# A helical minibinder on the strands of a porin

The surface this binder covers is a largely hydrophobic stretch of β-strands and adjoining loops on a porin family protein from Paracoccaceae. The binder has 72 residues and lays two helices across it. All structures and binding effects described here are computed, and none is measured.

Target sequence: MKKALLAGAFVLAAGAAHAGDWTGGYVGAGLGYGVVDVSNNVPGGEDYMFGLHGGYRYDFGDWVVGGELEYDWSDIDVANNTVTLDNVSRLKLNLGYDFGPGMSYLIVGAAEAYTSGLGDDSGYLYGIGAAYQVTEQWIVSGEVLQHDFDDFNASGLDVEATTVNFRASFRF

Starting binder: QRAVVELIEVKLRIPIEILEPMRERLERRLENVPPGDEGEREELEEALSAYRGGIAMFKEVLRELEEERRRQ

Here is the predicted structure of the unmutated complex.
Amino acid sequence: MKKALLAGAFVLAAGAAHAGDWTGGYVGAGLGYGVVDVSNNVPGGEDYMFGLHGGYRYDFGDWVVGGELEYDWSDIDVANNTVTLDNVSRLKLNLGYDFGPGMSYLIVGAAEAYTSGLGDDSGYLYGIGAAYQVTEQWIVSGEVLQHDFDDFNASGLDVEATTVNFRASFRF
Amino acid sequence: QRAVVELIEVKLRIPIEILEPMRERLERRLENVPPGDEGEREELEEALSAYRGGIAMFKEVLRELEEERRRQ
Repeated sequence: MKKALLAGAFVLAAGAAHAGDWTGGYVGAGLGYGVVDVSNNVPGGEDYMFGLHGGYRYDFGDWVVGGELEYDWSDIDVANNTVTLDNVSRLKLNLGYDFGPGMSYLIVGAAEAYTSGLGDDSGYLYGIGAAYQVTEQWIVSGEVLQHDFDDFNASGLDVEATTVNFRASFRF
Repeated sequence: QRAVVELIEVKLRIPIEILEPMRERLERRLENVPPGDEGEREELEEALSAYRGGIAMFKEVLRELEEERRRQ
């Protein structure tokens, strides 16, 4: 099973750390919309994506650093419905700025795309996000991510995916 | 900051409205898994559990925001 959720034995220590407003662990869910573009005039596709995520942030007062794992489900058909993007896993690193109830952040990371028809391959991602603490336990956030997969699974095709996500997270 | 929270409250209904039909499609797919295809059944059950959990999270944050607004 190559969809192995061997995504790290991350022990997310639910932090009671109170070094800043954003410090702590969190888990959540998101609804996104993904647009997949393929090179060499191969038709792309687009559709909604749903995912779960978990991570940890440490707030230094003004600056916030964080790490996050995310796993999405989708049915984005490309290449005239001969390839379907079924899942994406992401490992993200965030660097943000704390402006009180909100923060803005940059994202870099790695992604694994799982497809029917073209197999699985890795790429890198980058993007931006903003988050807002709507209650003491709930955060909403939005992210725009670009994903680049070069020479997908030795196919000679480059694959790019752009996603926009709206998320809710429970902090603990 | 009050205006931002009120906007977020209104917008939280949209993900729920989109996700519910997606969950229903997964439920129908699970009903149509042939007997003996245990791998596909397990994958669909995991996905469905995730969808139900995520929808519940969006609903809970909406509920808490509505409750807090009524107190004020």

Binder helix 1 runs past target Y132, F166, L31 and Y48, while helix 2 stretches from target W73 across A29 and G30 to W138. Each round mutates the best design so far, called the parent sequence, and is compared with it.

## Helix 2 near target F50 and W73

The first round makes the mutation Y51→I, and predicted affinity decreases. Both side chains rest against target F50, so the contact survives, but isoleucine may cover that ring less well than another aromatic does. Tyrosine stays.

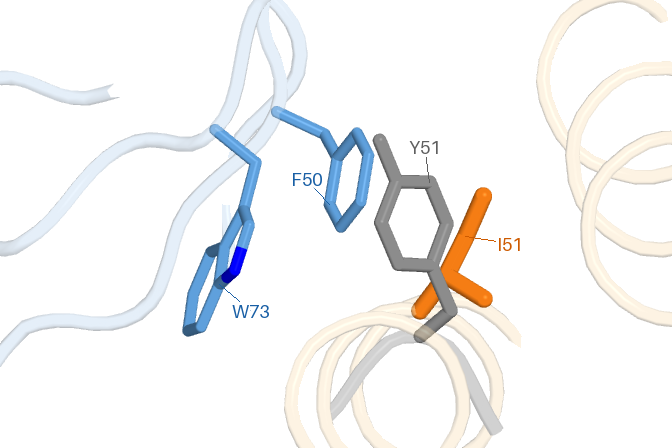
Y51→I beside target F50 and W73, with the old side chain gray, the new one orange and target residues blue. Only one of the repeated predictions is pictured each time, with dashes for its possible hydrogen bonds; only those that persist from model to model count as bonds in the text.

With A47→K, predicted affinity is higher. Alanine touches target W73; lysine keeps that contact and adds a salt bridge to target D75. Its hydrocarbon stem and charged tip plausibly suit an aromatic ring next to an acid. K47 enters the parent sequence.

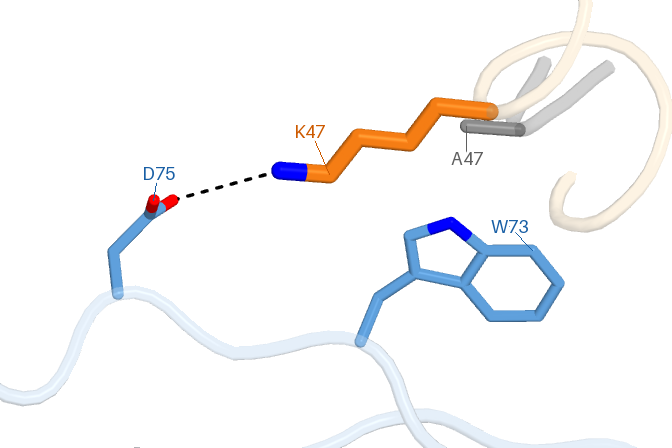
A47→K with target W73 and D75.

## The hydrophobic middle of the interface

P15→I and V61→L together come out ahead in the prediction. Binder position 15 still meets target L31 and F166, and position 61 still meets W138, although binder L12 loses contact with F166. Removing a proline may steady helix 1, and leucine may fit the tryptophan better, but their contributions cannot be separated. Both mutations are carried forward.

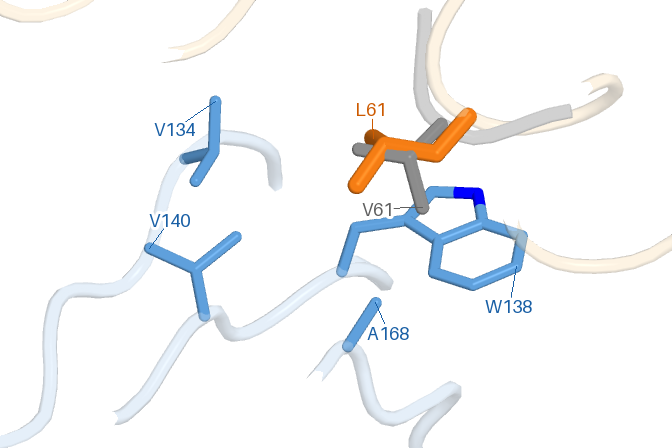
V61→L among target V134, W138, V140 and A168.

Next, M57→F lowers predicted affinity. Methionine lies against target G28 and W138, and phenylalanine reaches A168, S169 and F170 as well. Touching more residues need not mean fitting better: the rigid ring may settle less comfortably than a flexible chain. The parent sequence keeps methionine.

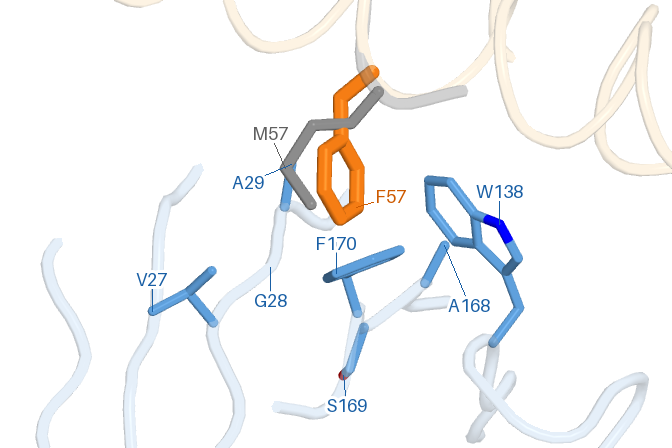
M57→F amid target V27, G28, A29, W138, A168, S169 and F170.

The pair G54→W and F58→K ranks far worse, and the binder can no longer be placed reliably. In the parent sequence, G54 only grazes target A29, F50 and L52, while F58 covers A29, G30 and A168. Tryptophan could crowd the first spot, and lysine brings a charge to the nonpolar second; either could be responsible.

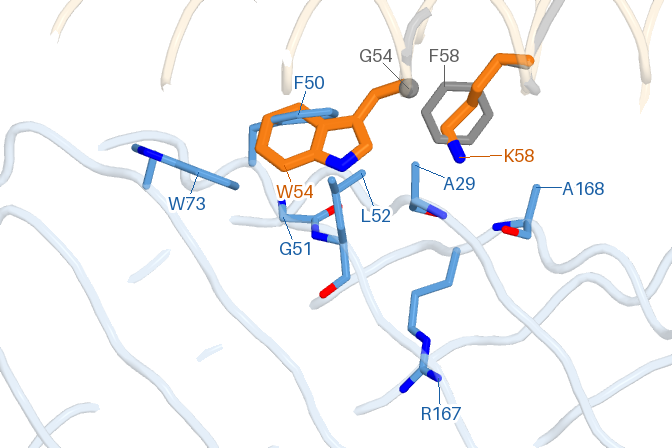
F58→K and G54→W laid onto the earlier pose, near target A29, F50, L52, W73 and A168.

For K11→S with A50→E, predicted affinity falls sharply, again without a dependable pose. Binder K11 only brushes target F166, whereas A50 nestles against L52 and W73. A carboxylate in that greasy spot is the likelier culprit, though it is not tested alone.

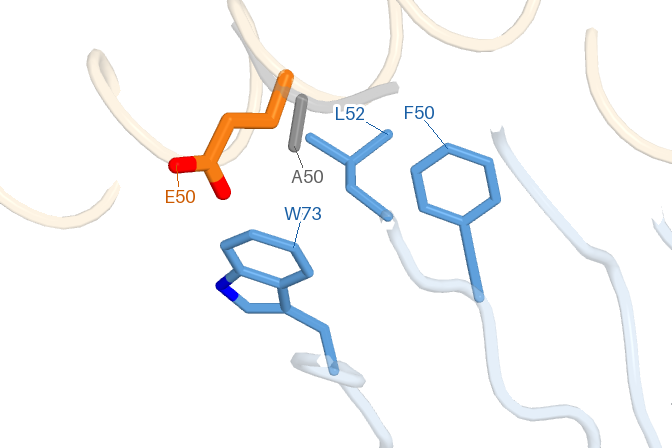
A50→E overlaid on the earlier pose, with target F50, L52 and W73.

## Around target Y48, Y132 and W138

I18→F combined with E64→D comes out behind in the prediction. Phenylalanine keeps isoleucine's contacts with target L31 and Y48, and aspartate keeps the hydrogen bond to target W138 while also leaning on it. However, binder I8 loses target V134 and binder L19 loses target L31, suggesting that helix 1 shifts. Neither mutation is kept.

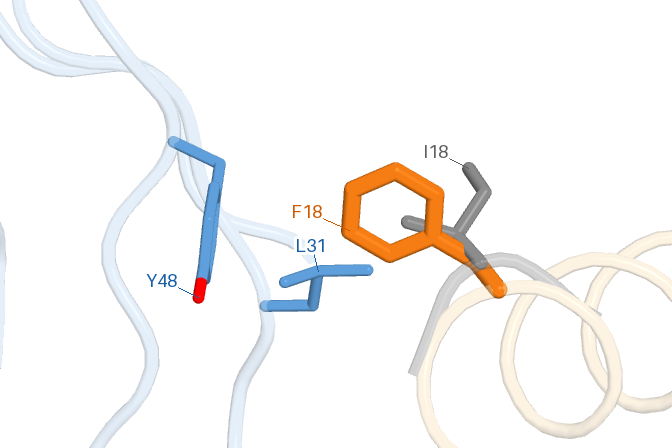
I18→F next to target L31 and Y48.

L61→I, a swap between isomers, makes predicted affinity much lower. Isoleucine retains leucine's contact with target W138 and adds A168, so the contacts do not explain the drop. Exact shape may matter, but branching near the backbone is an incomplete explanation, since the starting valine branches there too.

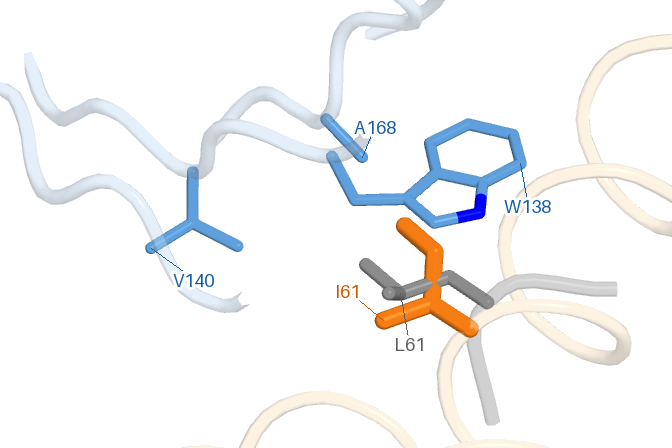
L61→I with target W138, V140 and A168.

After V4→I, predicted affinity is about the same. Either residue sits against target Y132, and the extra carbon finds no new partner. Valine remains in the parent sequence.

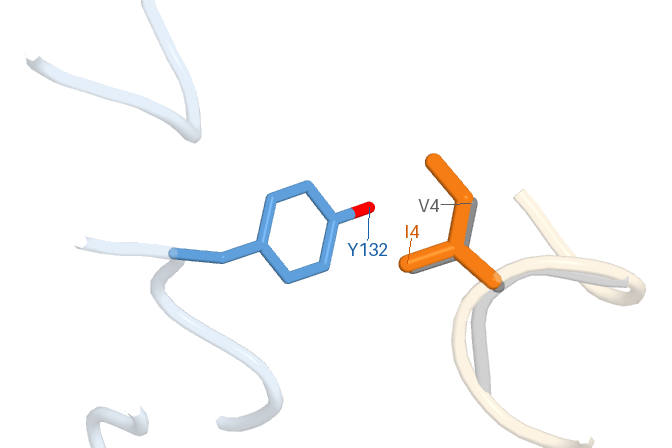
V4→I beside target Y132.

The design with E64→P ranks far worse, and its placement becomes uncertain. Glutamate forms a hydrogen bond to target W138 that the proline side chain cannot supply. Proline also lacks the backbone NH a helix needs, so the damage may extend to helix 2 itself.

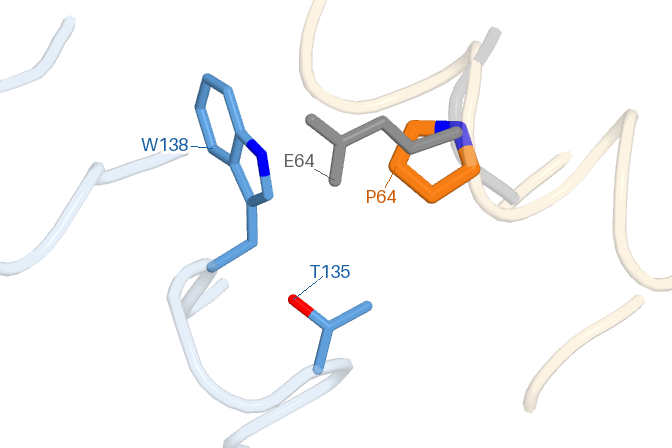
E64→P superimposed on the earlier pose, near target T135 and W138.

## Along the length of both helices

Pairing A50→M with L61→K greatly decreases predicted affinity and leaves no trustworthy binding mode. Methionine needs more room than alanine takes beside target L52 and W73, and lysine replaces a hydrophobic partner of target W138 with a charged one. Either change could spoil the fit.

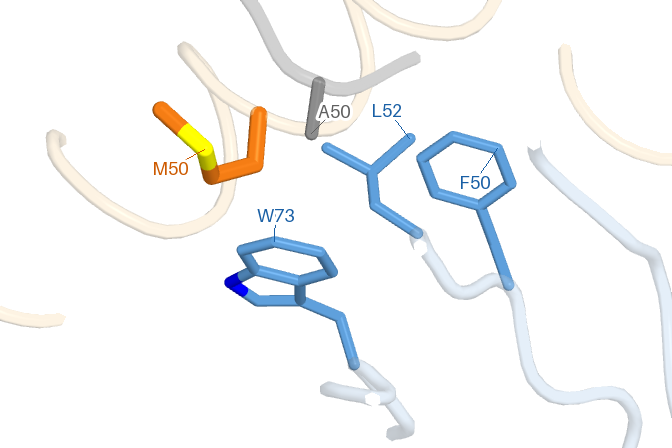
A50→M with target F50, L52 and W73.

Shortening a helix 1 side chain with I8→V leaves predicted affinity essentially unchanged. Isoleucine touches target V134 and V140, while valine reaches only V140, so the V134 contact seems to contribute little. The parent sequence retains I8.

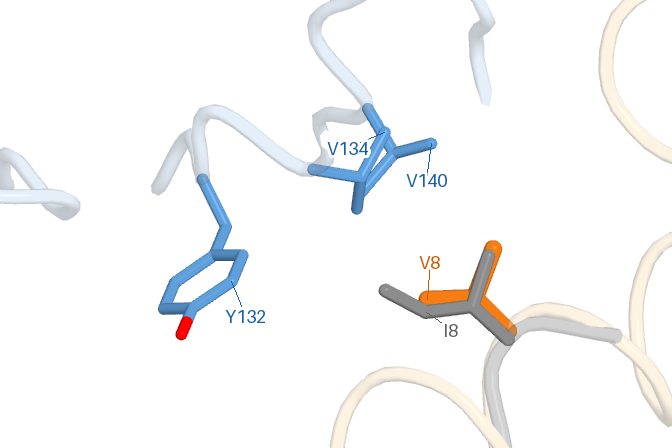
I8→V near target Y132, V134 and V140.

I18→F returns alongside F58→E, and the variant comes out far behind in the prediction, with no well-defined pose. Binder I18 normally contacts target L31 and Y48, and the earlier F18 variant still held that position. Suspicion therefore falls on glutamate, which puts a charge where F58 covers target A29, G30 and A168.

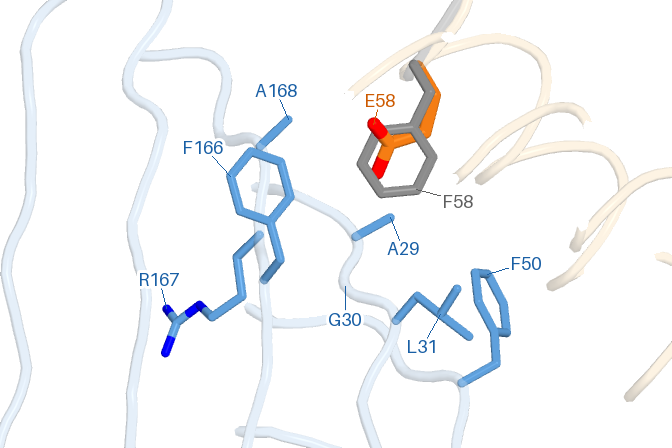
F58→E set on the earlier pose, among target A29, G30, L31, F50, F166, R167 and A168.

When F58→Y joins E60→W, predicted affinity is far lower and the model cannot settle on a placement. Tyrosine adds a hydroxyl over the same nonpolar patch, where it may lack a partner. Tryptophan adds bulk where binder E60 lies against target W138. The round cannot tell these effects apart.

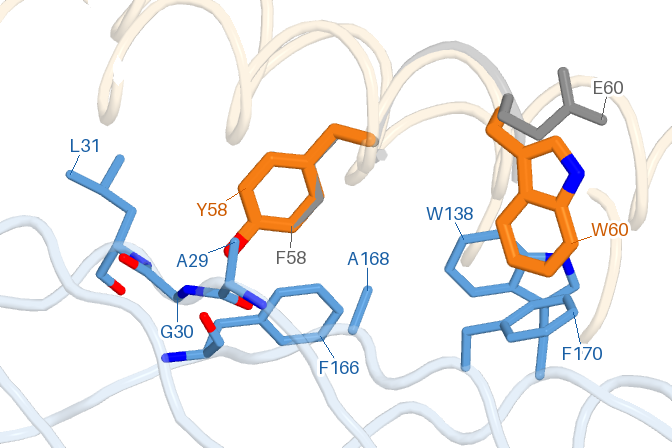
F58→Y and E60→W laid onto the earlier pose, with target A29, G30, L31, W138, F166, A168 and F170.

## The connecting loop and helix 2

V33→A makes no appreciable difference to predicted affinity. This position lies in the loop between the binder's helices, and neither residue holds a lasting contact with the target. The mutation is not adopted.

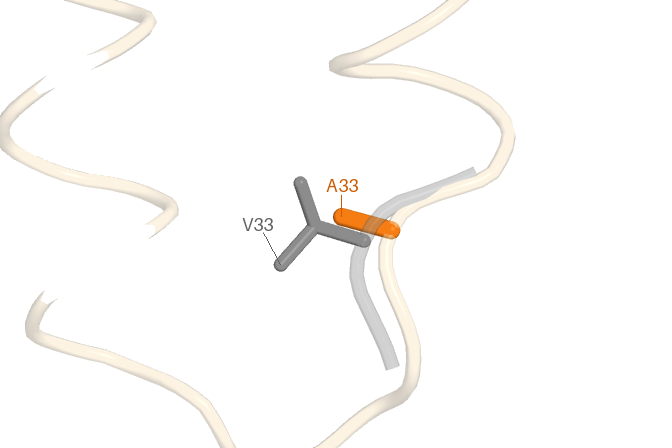
V33→A, with no target residue close enough to be drawn.

With K47→S, the design ranks about level with the parent sequence. The salt bridge to target D75 disappears, but serine forms a hydrogen bond to target W73, and binder Y51 now touches that ring too. These gains may offset the loss. Lysine is retained.

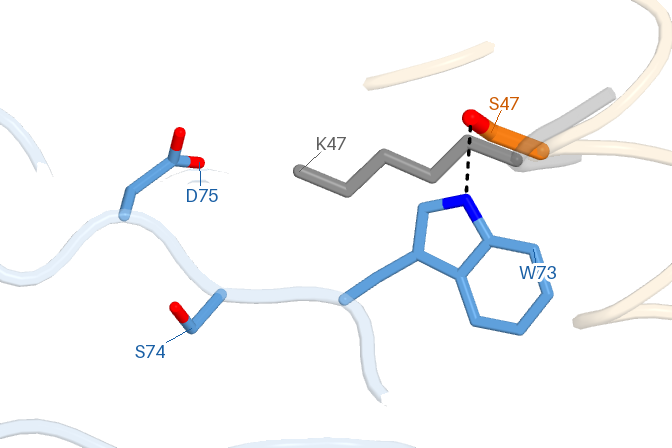
K47→S beside target W73, S74 and D75.

The reversion K47→A also leaves predicted affinity about unchanged. Alanine keeps the contact with target W73, and binder R29 takes over the salt bridge to target D75, as in the starting design. Lysine's earlier advantage does not reappear, perhaps because I15 and L61 are now present. The parent sequence stays as it is.

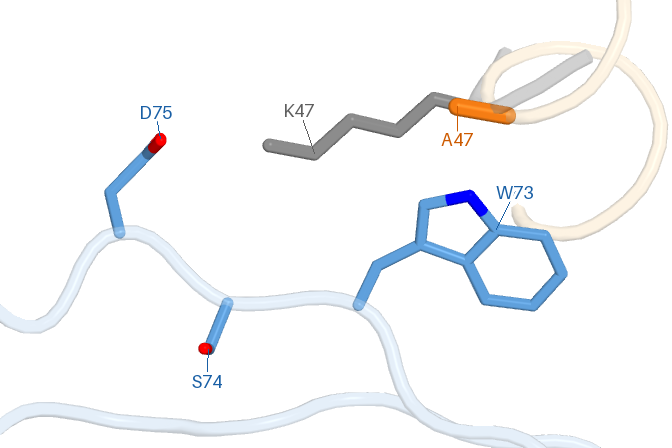
K47→A beside target W73, S74 and D75.

G54→A together with M57→Y ranks much worse, with no reliable arrangement of the complex. Alanine adds a methyl where glycine skims target A29, F50 and L52, and tyrosine replaces the methionine against target G28 and W138. The ring echoes the setback with M57→F, but crowding at position 54 could also contribute.

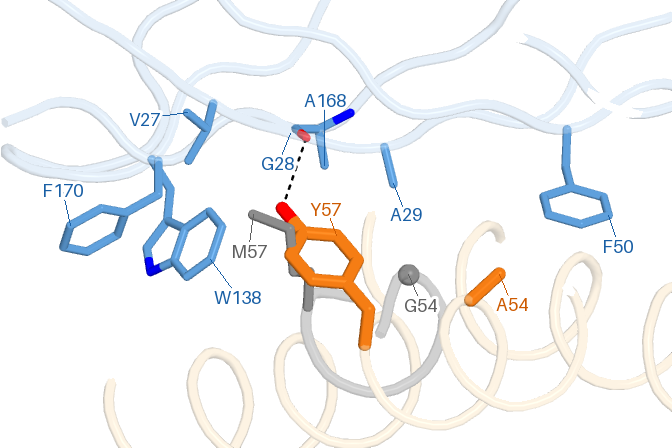
M57→Y and G54→A among target V27, G28, A29, F50, W138, A168 and F170.

## The whole interface

The best design carries P15→I, A47→K and V61→L. Its predicted affinity is far higher than that of the starting binder, and its interface is modelled with confidence.

Final binder: QRAVVELIEVKLRIIIEILEPMRERLERRLENVPPGDEGEREELEEKLSAYRGGIAMFKELLRELEEERRRQ

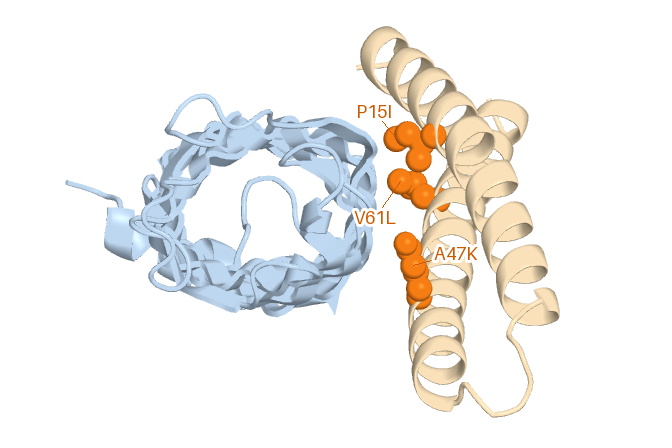
The final complex, with the target pale blue, the binder pale orange and side chains that differ from the start as orange spheres.

The predictions favor a closely fitted hydrophobic face. On binder helix 1, aliphatic I15, I18 and L19 gather around target L31, also reaching F166, Y48 and F50. Positions 4 and 8 accept either valine or isoleucine.

On binder helix 2, they favor aromatic Y51 against target F50, flexible M57 and leucine at 61 against target W138, and a hydrogen-bonding E64 beside them. F58 over target A29, G30 and A168 and the small A50 and G54 also look worth preserving, although each was changed only alongside another mutation. Binder position 47 is more forgiving, accepting lysine, serine or alanine in the final background.

The changes to avoid, by these predictions, are isoleucine at binder position 51 or 61, an aromatic ring at 57 and proline at 64. Less certainly, they also argue against charges at 50, 58 or 61 and added bulk at 50 or 54.